Researcher: Which surface of the target does the binder cover?

Modeller: The target is a degradation protein from the Terrabacteria group, possibly just one domain of it. The site spans strands and loops bearing phenylalanines, prolines and histidines, plus a helical stretch rich in charged residues.

Researcher: Here is the target: MMGQAVDTRSLPVMPFGPFTLRPFAGDQLMLVRVEAPAGAKTPAHAHPHEQMCLVISGRLRFRIGDEERVLGPFEAIHIPSGMEHEAEALEAVVFYDIFHPVREDYLERLAASDECA

And the starting minibinder: VFELLKYILYNPEFSREEIEEILKELEREMEELKKKKKKSKGNEEDEFEYEMYYMMYMPSYYYYREKLKKQ

Predicted structure:
């Protein structure tokens, strides 16, 4: 059986504050396309999921633990499980988040949206 | 960061019974935040605060709920 192929730009939108998320879940991994305008930022937060973030365009400021980094295109950052982090779009940004295991809260949020339609 | 979230995130392994207790505590916290958000309708500062706290609990809640199903 062949694996699933998608165009991530066409996936269903899961809004999250100023961010537009498009999740794509496998069995153990989740890939999320994220778009946001300049000034969009997350609160400081943590989760048990291990995460990586890969910037495609724009500039994304990350604070993780005691460190702060600004990522430009094709730059990535690793967020260990349980590590507090926050992000801010310094410009309009496109980036991908990768999670292990799958963010089930995202899947529930998407499913609830479909059911309410 | 809340004390419950710190406890959850600093401990890598929980028994089935501990996970069940964690889920009950998270459900209580999340339900209380929903009530406070409803009572704060019209006060944008308070509504945002409660929504933010709710969103901080959600990843851990679903993570451990899934973990319980697999046990």
């Amino acid at each position: 059986m062949m694996g699933q192929a998608v165009d991530t730009r066409s996936l269903p939108v899961m809004p999250f504050g100023p961010f537009t998320l498009r999740p794509f879940a496998g069995d153990q991994l989740m890939l999320v396309r994220v778009e946001a305008p300049a000034g969009a930022k997350t609160p400081a937060h943590a989760h048990p999921h291990e995460q990586m973030c890969l910037v495609i365009s724009g500039r994304l400021r990350f604070r993780i633990g005691d460190e702060e980094r600004v990522l430009g295109p094709f730059e990535a950052i690793h967020i260990p499980s349980g590590m507090e982090h926050e992000a801010e779009a310094l410009e309009a940004v496109v980036f991908y988040d990768i999670f292990h295991p799958v963010r089930e809260d995202y899947l529930e949020r998407l499913a609830a949206s479909d059911e309410c339609a | 960061v809340f004390e419950l979230l710190k406890y959850i995130l600093y401990n890598p392994e929980f028994s089935r019974e501990e996970i069940e207790e964690i889920l009950k505590e998270l459900e209580r916290e999340m339900e209380e935040l929903k009530k406070k958000k409803k009572k704060s309708k019209g006060n944008e500062e308070d509504e945002f605060e409660y929504e933010m706290y709710y969103m901080m609990y959600m990843p851990s809640y679903y993570y451990y709920r899934e973990k319980l199903k697999k046990q």

Modeller: Structures and effects on binding all come from computation, not experiment. The starting design has no reliable pose on the target. It serves as our first template, meaning the best design so far, and every edit is to the binder.

Researcher: What is your verdict on p.Leu9Met + p.Ser60Asp + p.Tyr62Gln + p.Tyr63Gly: help, hindrance or neither?

Modeller: A predicted hindrance. Position 9 is in helix 1 and the others in helix 3, where glycine may weaken the fold. Neither design docks convincingly, so contacts offer no explanation.

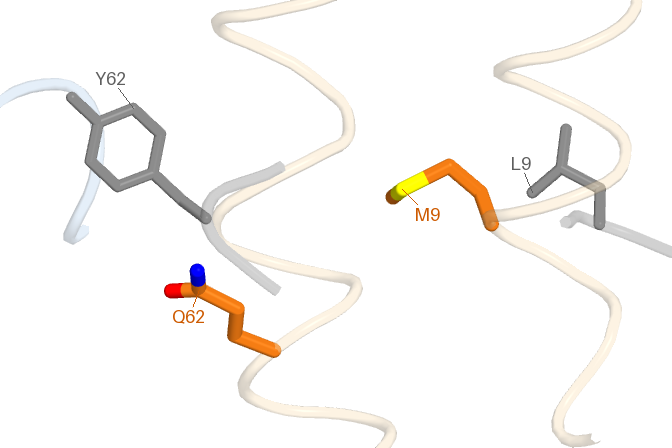
Close-up of p.Leu9Met and p.Tyr62Gln, with the old binder laid onto the new pose, old side chains gray, new ones orange and no target residue (blue elsewhere) near enough to draw. These views use one predicted model apiece and draw its polar contacts as dashes; only those that persist from model to model count as bonds in the text.

Researcher: Would p.Phe48Tyr + p.Glu49Leu be preferred over the template?

Modeller: No, they are predicted to bind about equally. Helix 3 gains a hydroxyl and loses a charge, but placement stays uncertain and the template stands.

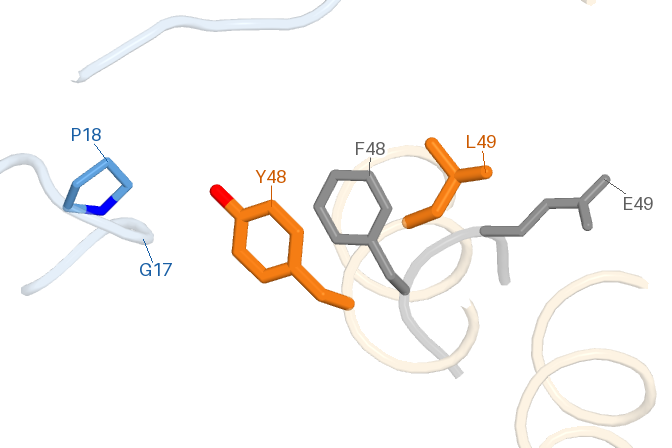
The edits p.Phe48Tyr and p.Glu49Leu with target Gly17 and Pro18.

Researcher: How does p.Val1Ile + p.Leu9Ile + p.Ser60Asp + p.Tyr62Met affect binding strength?

Modeller: Predicted strength decreases. As in the first variant, helix 3 gains Asp60 and loses the ring at 62, but without a dependable pose I can't blame either.

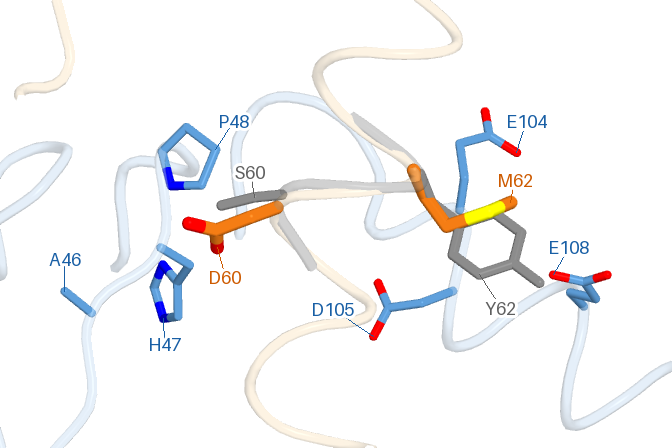
The edits p.Tyr62Met and p.Ser60Asp with target Ala46 to Pro48, Glu104, Asp105 and Glu108.

Researcher: Is p.Pro59Asn + p.Arg65Tyr worse at binding than the template?

Modeller: Yes, it is predicted to be worse. Removing a proline often helps a helix, but asparagine is itself a poor helix former. The pose remains unresolved.

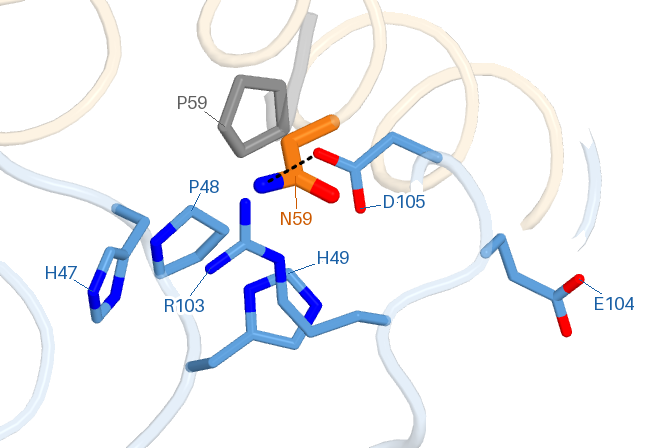
The edit p.Pro59Asn with target His47 to His49 and Arg103 to Asp105.

Researcher: Does p.Met55Leu + p.Pro59Lys help or hinder?

Modeller: It is predicted to hinder. Both new residues suit a helix, so helix preference alone seems insufficient. There are still no trustworthy contacts to interpret.

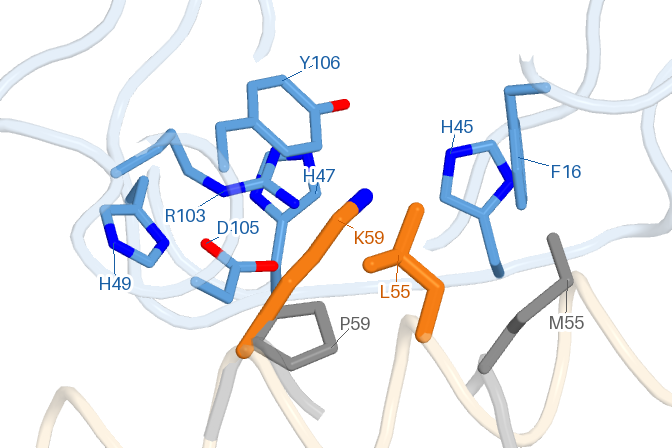
The edits p.Pro59Lys and p.Met55Leu with target Phe16, His47, His49, Arg103 and Asp105.

Researcher: Would you choose p.Met58Lys + p.Pro59Ala over the template?

Modeller: Yes, it is predicted to bind better and becomes the template. A credible pose appears, with helix 3 across the site. Binder Lys58 lies against target Asp105 and forms a salt bridge with target Glu108, while binder Ala59 nestles against target Arg103 and Asp105. Lysine plausibly complements the acidic patch while alanine regularizes the helix without adding bulk, though their shares can't be separated.

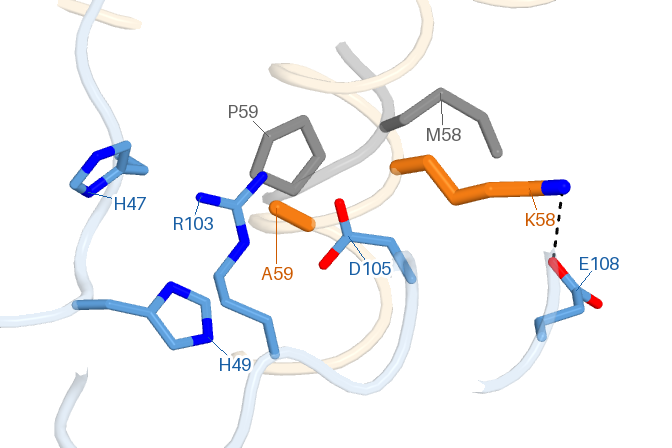
The edits p.Pro59Ala and p.Met58Lys with target His47, His49, Arg103, Asp105 and Glu108.

Researcher: What is the impact of p.Phe48Ile + p.Ser60Tyr + p.Tyr62Leu + p.Tyr63Leu?

Modeller: Predicted binding weakens, and the pose becomes unreliable. In the template, binder Phe48 covers target Phe16 through Phe19, and binder Ser60 touches target Pro48. Binder Tyr62 lies along target Glu104, Asp105 and Glu108, hydrogen bonding to the last, and binder Tyr63 meets target Pro48, His49 and Pro101. Losing three rings probably removes much of that packing.

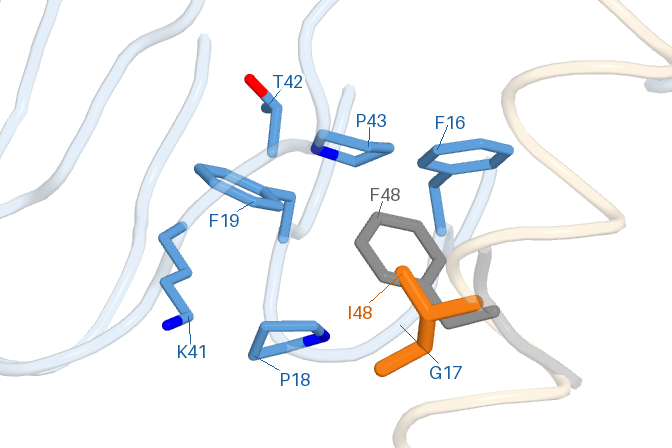
The edit p.Phe48Ile with target Phe16 to Phe19 and Lys41 to Pro43.

Researcher: Does p.Phe2Leu + p.Phe48Tyr + p.Glu51Thr + p.Ala59Ile bind worse than the template?

Modeller: Yes, far worse in the prediction, with no settled pose. The edits disturb binder Phe2 on target His45 and Glu84, binder Glu51's salt bridge to target Arg109, and the packing at binder positions 48 and 59. Tyr48 appeared in a neutral variant earlier, but that had no firm pose to lose.

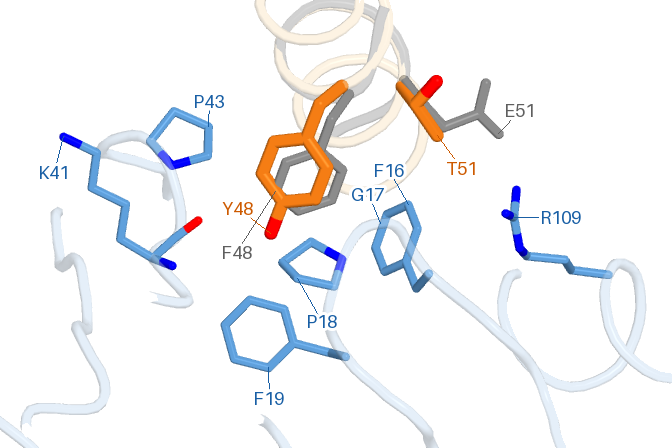
The edits p.Phe48Tyr and p.Glu51Thr, laid onto the earlier design's pose, with target Phe16 to Phe19 and Arg109.

Researcher: And your verdict on p.Glu49Lys + p.Glu51Ala?

Modeller: No real change is predicted, so the template stays. Binder position 49 touches target Pro43 with either charge. Binder Ala51 keeps contact with target Phe16 but gives up target Arg109, suggesting that salt bridge is dispensable here, unless the lysine compensates.

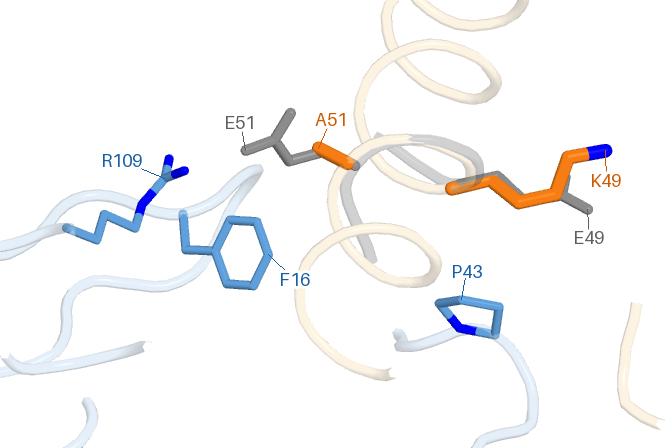
The edits p.Glu51Ala and p.Glu49Lys with target Phe16, Pro43 and Arg109.

Researcher: Is p.Phe2Ile + p.Tyr62Arg preferable to the template?

Modeller: No, the template is predicted to bind better, and the variant has no dependable placement. Arginine might seem a match for target Glu104, Asp105 and Glu108, but the flat ring it replaces may matter more than charge. Losing binder Phe2 from target His45 and Glu84 could also contribute.

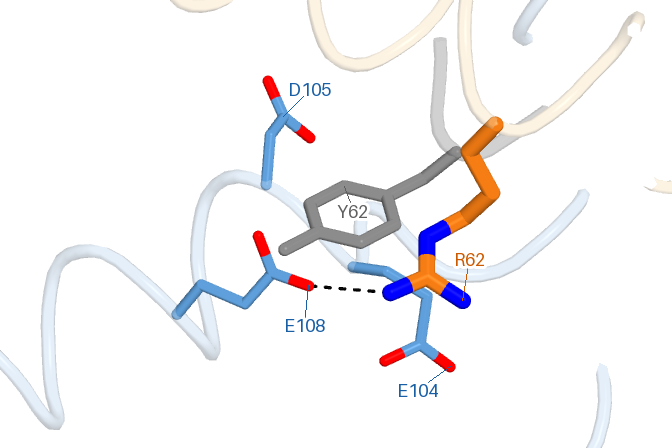
The edit p.Tyr62Arg with target Glu104, Asp105 and Glu108.

Researcher: What does p.Met52Phe + p.Glu66Arg do to binding strength?

Modeller: Predicted strength increases, and both edits carry forward. Binder Phe52 meets the same target residues as the methionine, Phe16, Thr42, Pro43 and His45, perhaps filling the space better. Binder Glu66 had no lasting contact, whereas Arg66 forms a salt bridge with target Glu104. Binder Tyr53 also gains a hydrogen bond to the backbone of target Ala44, while binder Glu49 eases away from target Pro43.

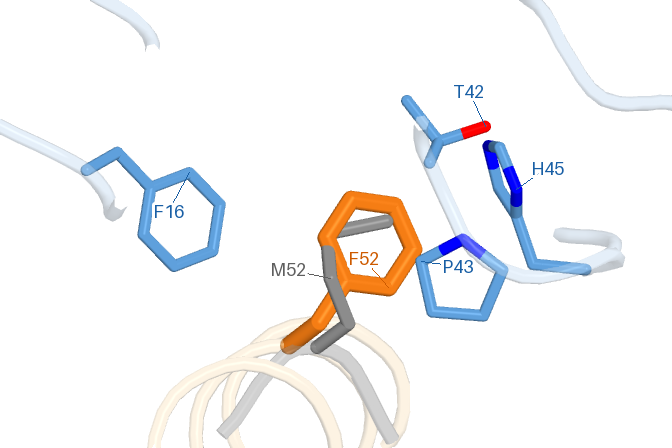
The edit p.Met52Phe with target Phe16, Thr42, Pro43 and His45.

Researcher: Is p.Glu51Asp + p.Tyr62Phe a worse binder than the template?

Modeller: No, it is predicted to be better and takes over. Binder Asp51 keeps the salt bridge to target Arg109 but leaves target Phe16. Binder Phe62 retains the packing along target Glu104, Asp105 and Glu108 without the hydrogen bond, so the ring seems more important than the hydroxyl. Binder Lys37 also ends up near the like charge of target Arg109. These contacts don't explain the gain.

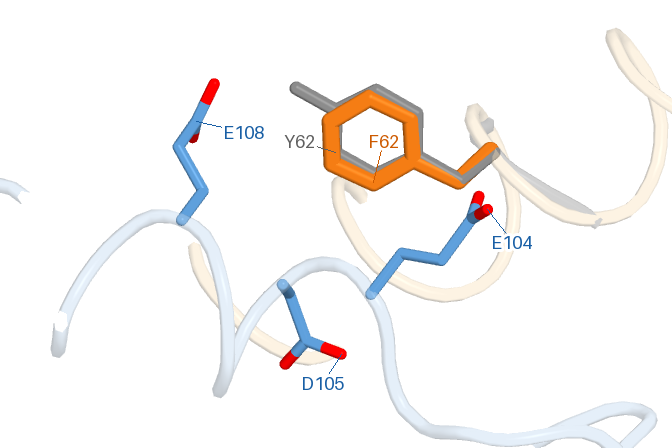
The edit p.Tyr62Phe with target Glu104, Asp105 and Glu108.

Researcher: Is p.Tyr54Ile + p.Ala59Leu a help or a hindrance?

Modeller: A large predicted hindrance. Binder position 54 loses only a glancing contact with target Arg109. Binder Leu59 adds target His47 and His49 to alanine's partners, and binder Met56 reaches target His47, but binder Phe2 and Lys6 lose their target contacts, including those with Glu84. I infer that the larger side chain wedges the binder out of position.

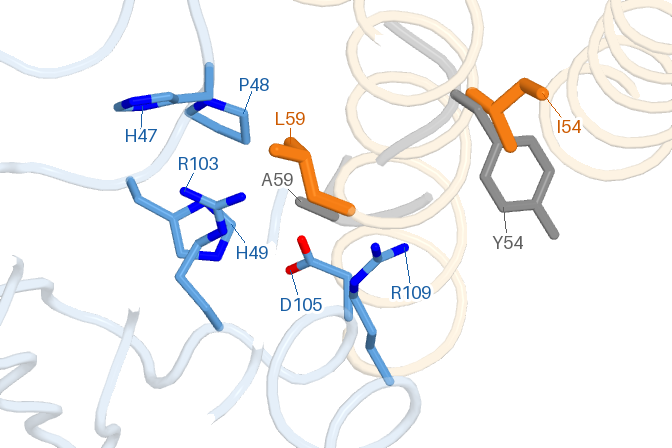
The edits p.Ala59Leu and p.Tyr54Ile with target His47 to His49, Arg103, Asp105 and Arg109.

Researcher: Would p.Leu9Met + p.Glu27Lys + p.Met56Thr + p.Ser60Thr be favored over the template?

Modeller: Yes, it is expected to bind better, and it becomes the template. Binder Thr60 sits against target Pro48, which serine only grazed, perhaps thanks to its extra methyl. Otherwise contacts thin out. Binder Met9 keeps target His47, Pro48 and Gly82 but drops Ala46, and binder Thr56 only brushes target His45 to His47, where methionine packed against the first two. Binder Lys6 loses its salt bridge to target Glu84, and position 27, in helix 2, still has no lasting contact. The source of the gain is unclear.

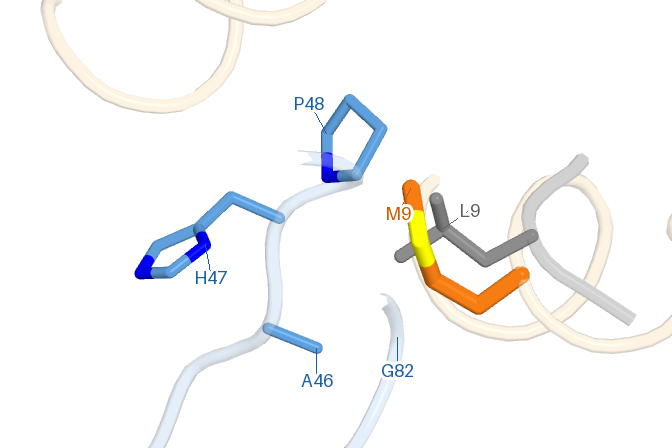
The edit p.Leu9Met with target Ala46, His47, Pro48 and Gly82.

Researcher: What effect does p.Met55Lys + p.Phe62Ile have on binding?

Modeller: Predicted strength falls sharply. Binder Lys55 keeps methionine's target neighbors, Phe16, Asp105, Tyr106 and Arg109, and adds a salt bridge and a backbone hydrogen bond to target Asp105. However, it puts a charge among aromatic rings and near positive target Arg109, which probably costs more than those bonds repay. Binder Ile62 and Lys58 also both lose their packing against target Glu108.

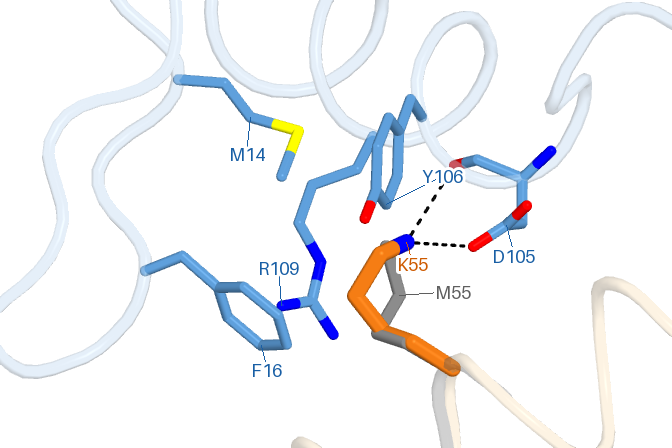
The edit p.Met55Lys with target Met14, Phe16, Asp105, Tyr106 and Arg109.

Researcher: Is p.Glu49Asn + p.Phe52Val worse than the template?

Modeller: Yes, the prediction is worse. Binder Val52 no longer reaches target Thr42, and binder Tyr53 loses its hydrogen bond, so valine probably underfills the space. Binder Asn49 sits closer to target Pro43, binder Asp51 touches target Phe16, and binder Glu45 pairs with target Lys41, apparently without making up the loss.

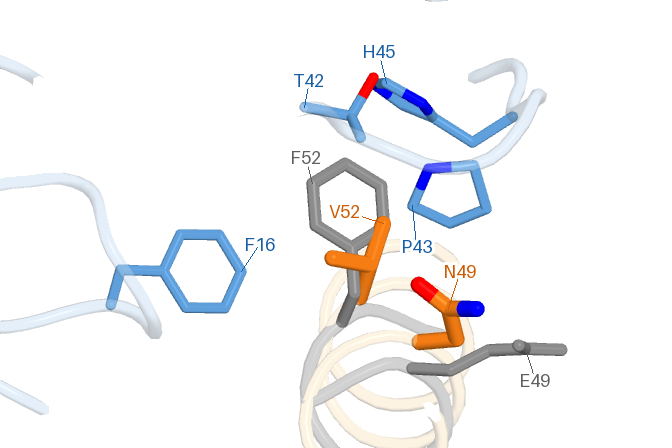
The edits p.Phe52Val and p.Glu49Asn with target Phe16, Thr42, Pro43 and His45.

Researcher: How would you judge p.Tyr53Ile + p.Thr60Phe?

Modeller: As a predicted hindrance. Binder Ile53 loses both the packing on target Pro43 and the hydrogen bond to target Ala44. Binder Phe60 spreads from target Pro48 onto Ala46 and His47, and binder Arg66 hydrogen bonds to the backbone of target Asp27. Yet binder Ala59 lifts off target Arg103 and Asp105, suggesting the new ring props the helix away.

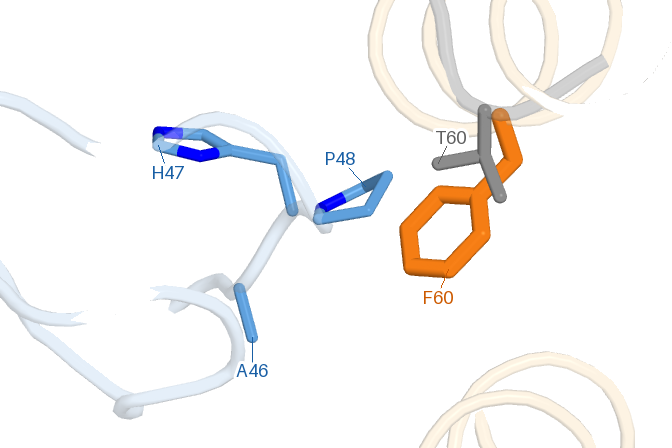
The edit p.Thr60Phe with target Ala46, His47 and Pro48.

Researcher: Would p.Glu49Pro + p.Tyr53Phe + p.Ala59Val + p.Tyr63Arg beat the template?

Modeller: No, the template is predicted to bind far better, and the variant's pose is uncertain. Proline may distort helix 3, binder Phe53 lacks the hydroxyl for bonding to target Ala44, and valine may crowd position 59. Binder Arg63 removes the ring from target Pro48, His49 and Pro101. Any of these could contribute.

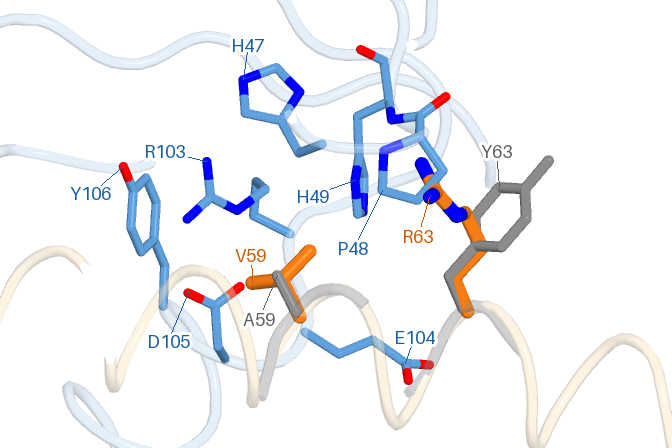
The edits p.Tyr63Arg and p.Ala59Val, laid onto the earlier design's pose, with target His47 to His49 and Arg103 to Tyr106.

Researcher: How does binding respond to p.Val1Met + p.Leu5Met + p.Tyr10Lys + p.Glu49Leu?

Modeller: Predicted strength increases, and these edits are kept. Binder Leu49 rests on target Pro43, a nonpolar pairing where glutamate only skimmed the surface, and binder Met9 regains target Ala46. Binder Met1 newly brushes target Ala44 and Glu84, position 5 still just grazes target Ala46, and position 10 remains without a steady partner. Several small packing gains may add up.

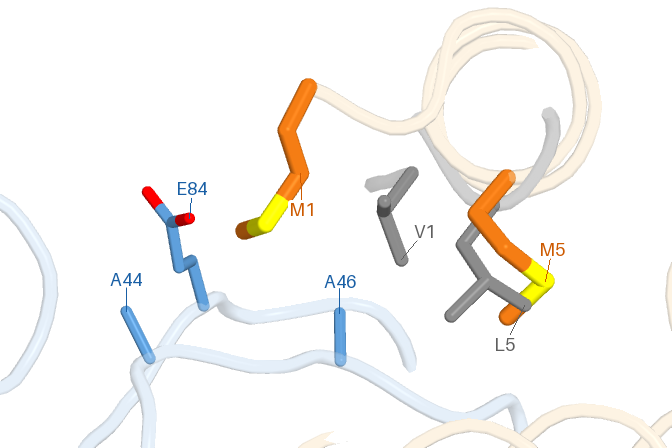
The edits p.Val1Met and p.Leu5Met, with the old binder laid onto the new pose, beside target Ala44, Ala46 and Glu84.

Researcher: Which design is best overall?

Modeller: That last variant, which has a confidently modelled interface and is predicted to bind far better than the start: MFELMKYIMKNPEFSREEIEEILKELKREMEELKKKKKKSKGNEEDEFLYDFYYMTYKATYFYYRRKLKKQ

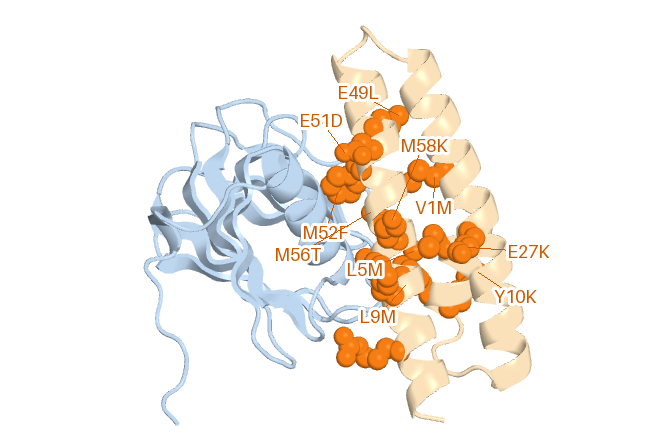
The whole final complex, with the target pale blue, the binder pale orange and side chains that differ from the start as orange spheres.

Researcher: So what does this target want from a binder?

Modeller: Every variant combines edits, so individual preferences are inferences. The predictions favor one long helix with large nonpolar side chains: binder Phe48 over target Phe16 to Phe19, binder Phe52 between target Phe16 and His45, and binder Met55 beside target Phe16 and Tyr106. Binder Leu49 and Tyr53 cover target Pro43, with the tyrosine also bonding to the target backbone. Binder Tyr63 and Met9 gather around target Pro48.

Along the target's acidic helix, they favor an aromatic ring at binder position 62, flanked by Lys58 and Arg66 pairing with target Glu108 and Glu104. Binder Asp51 pairs with target Arg109, though that link seems less essential. Where the binder's helix runs close to the target, small residues fare best: alanine at 59 and threonine at 60.

The predictions argue against bulk at those two binder positions, a positive charge at 55, proline within helix 3, and giving up the rings at 48, 52, 53, 62 or 63, even when the replacement brings new contacts.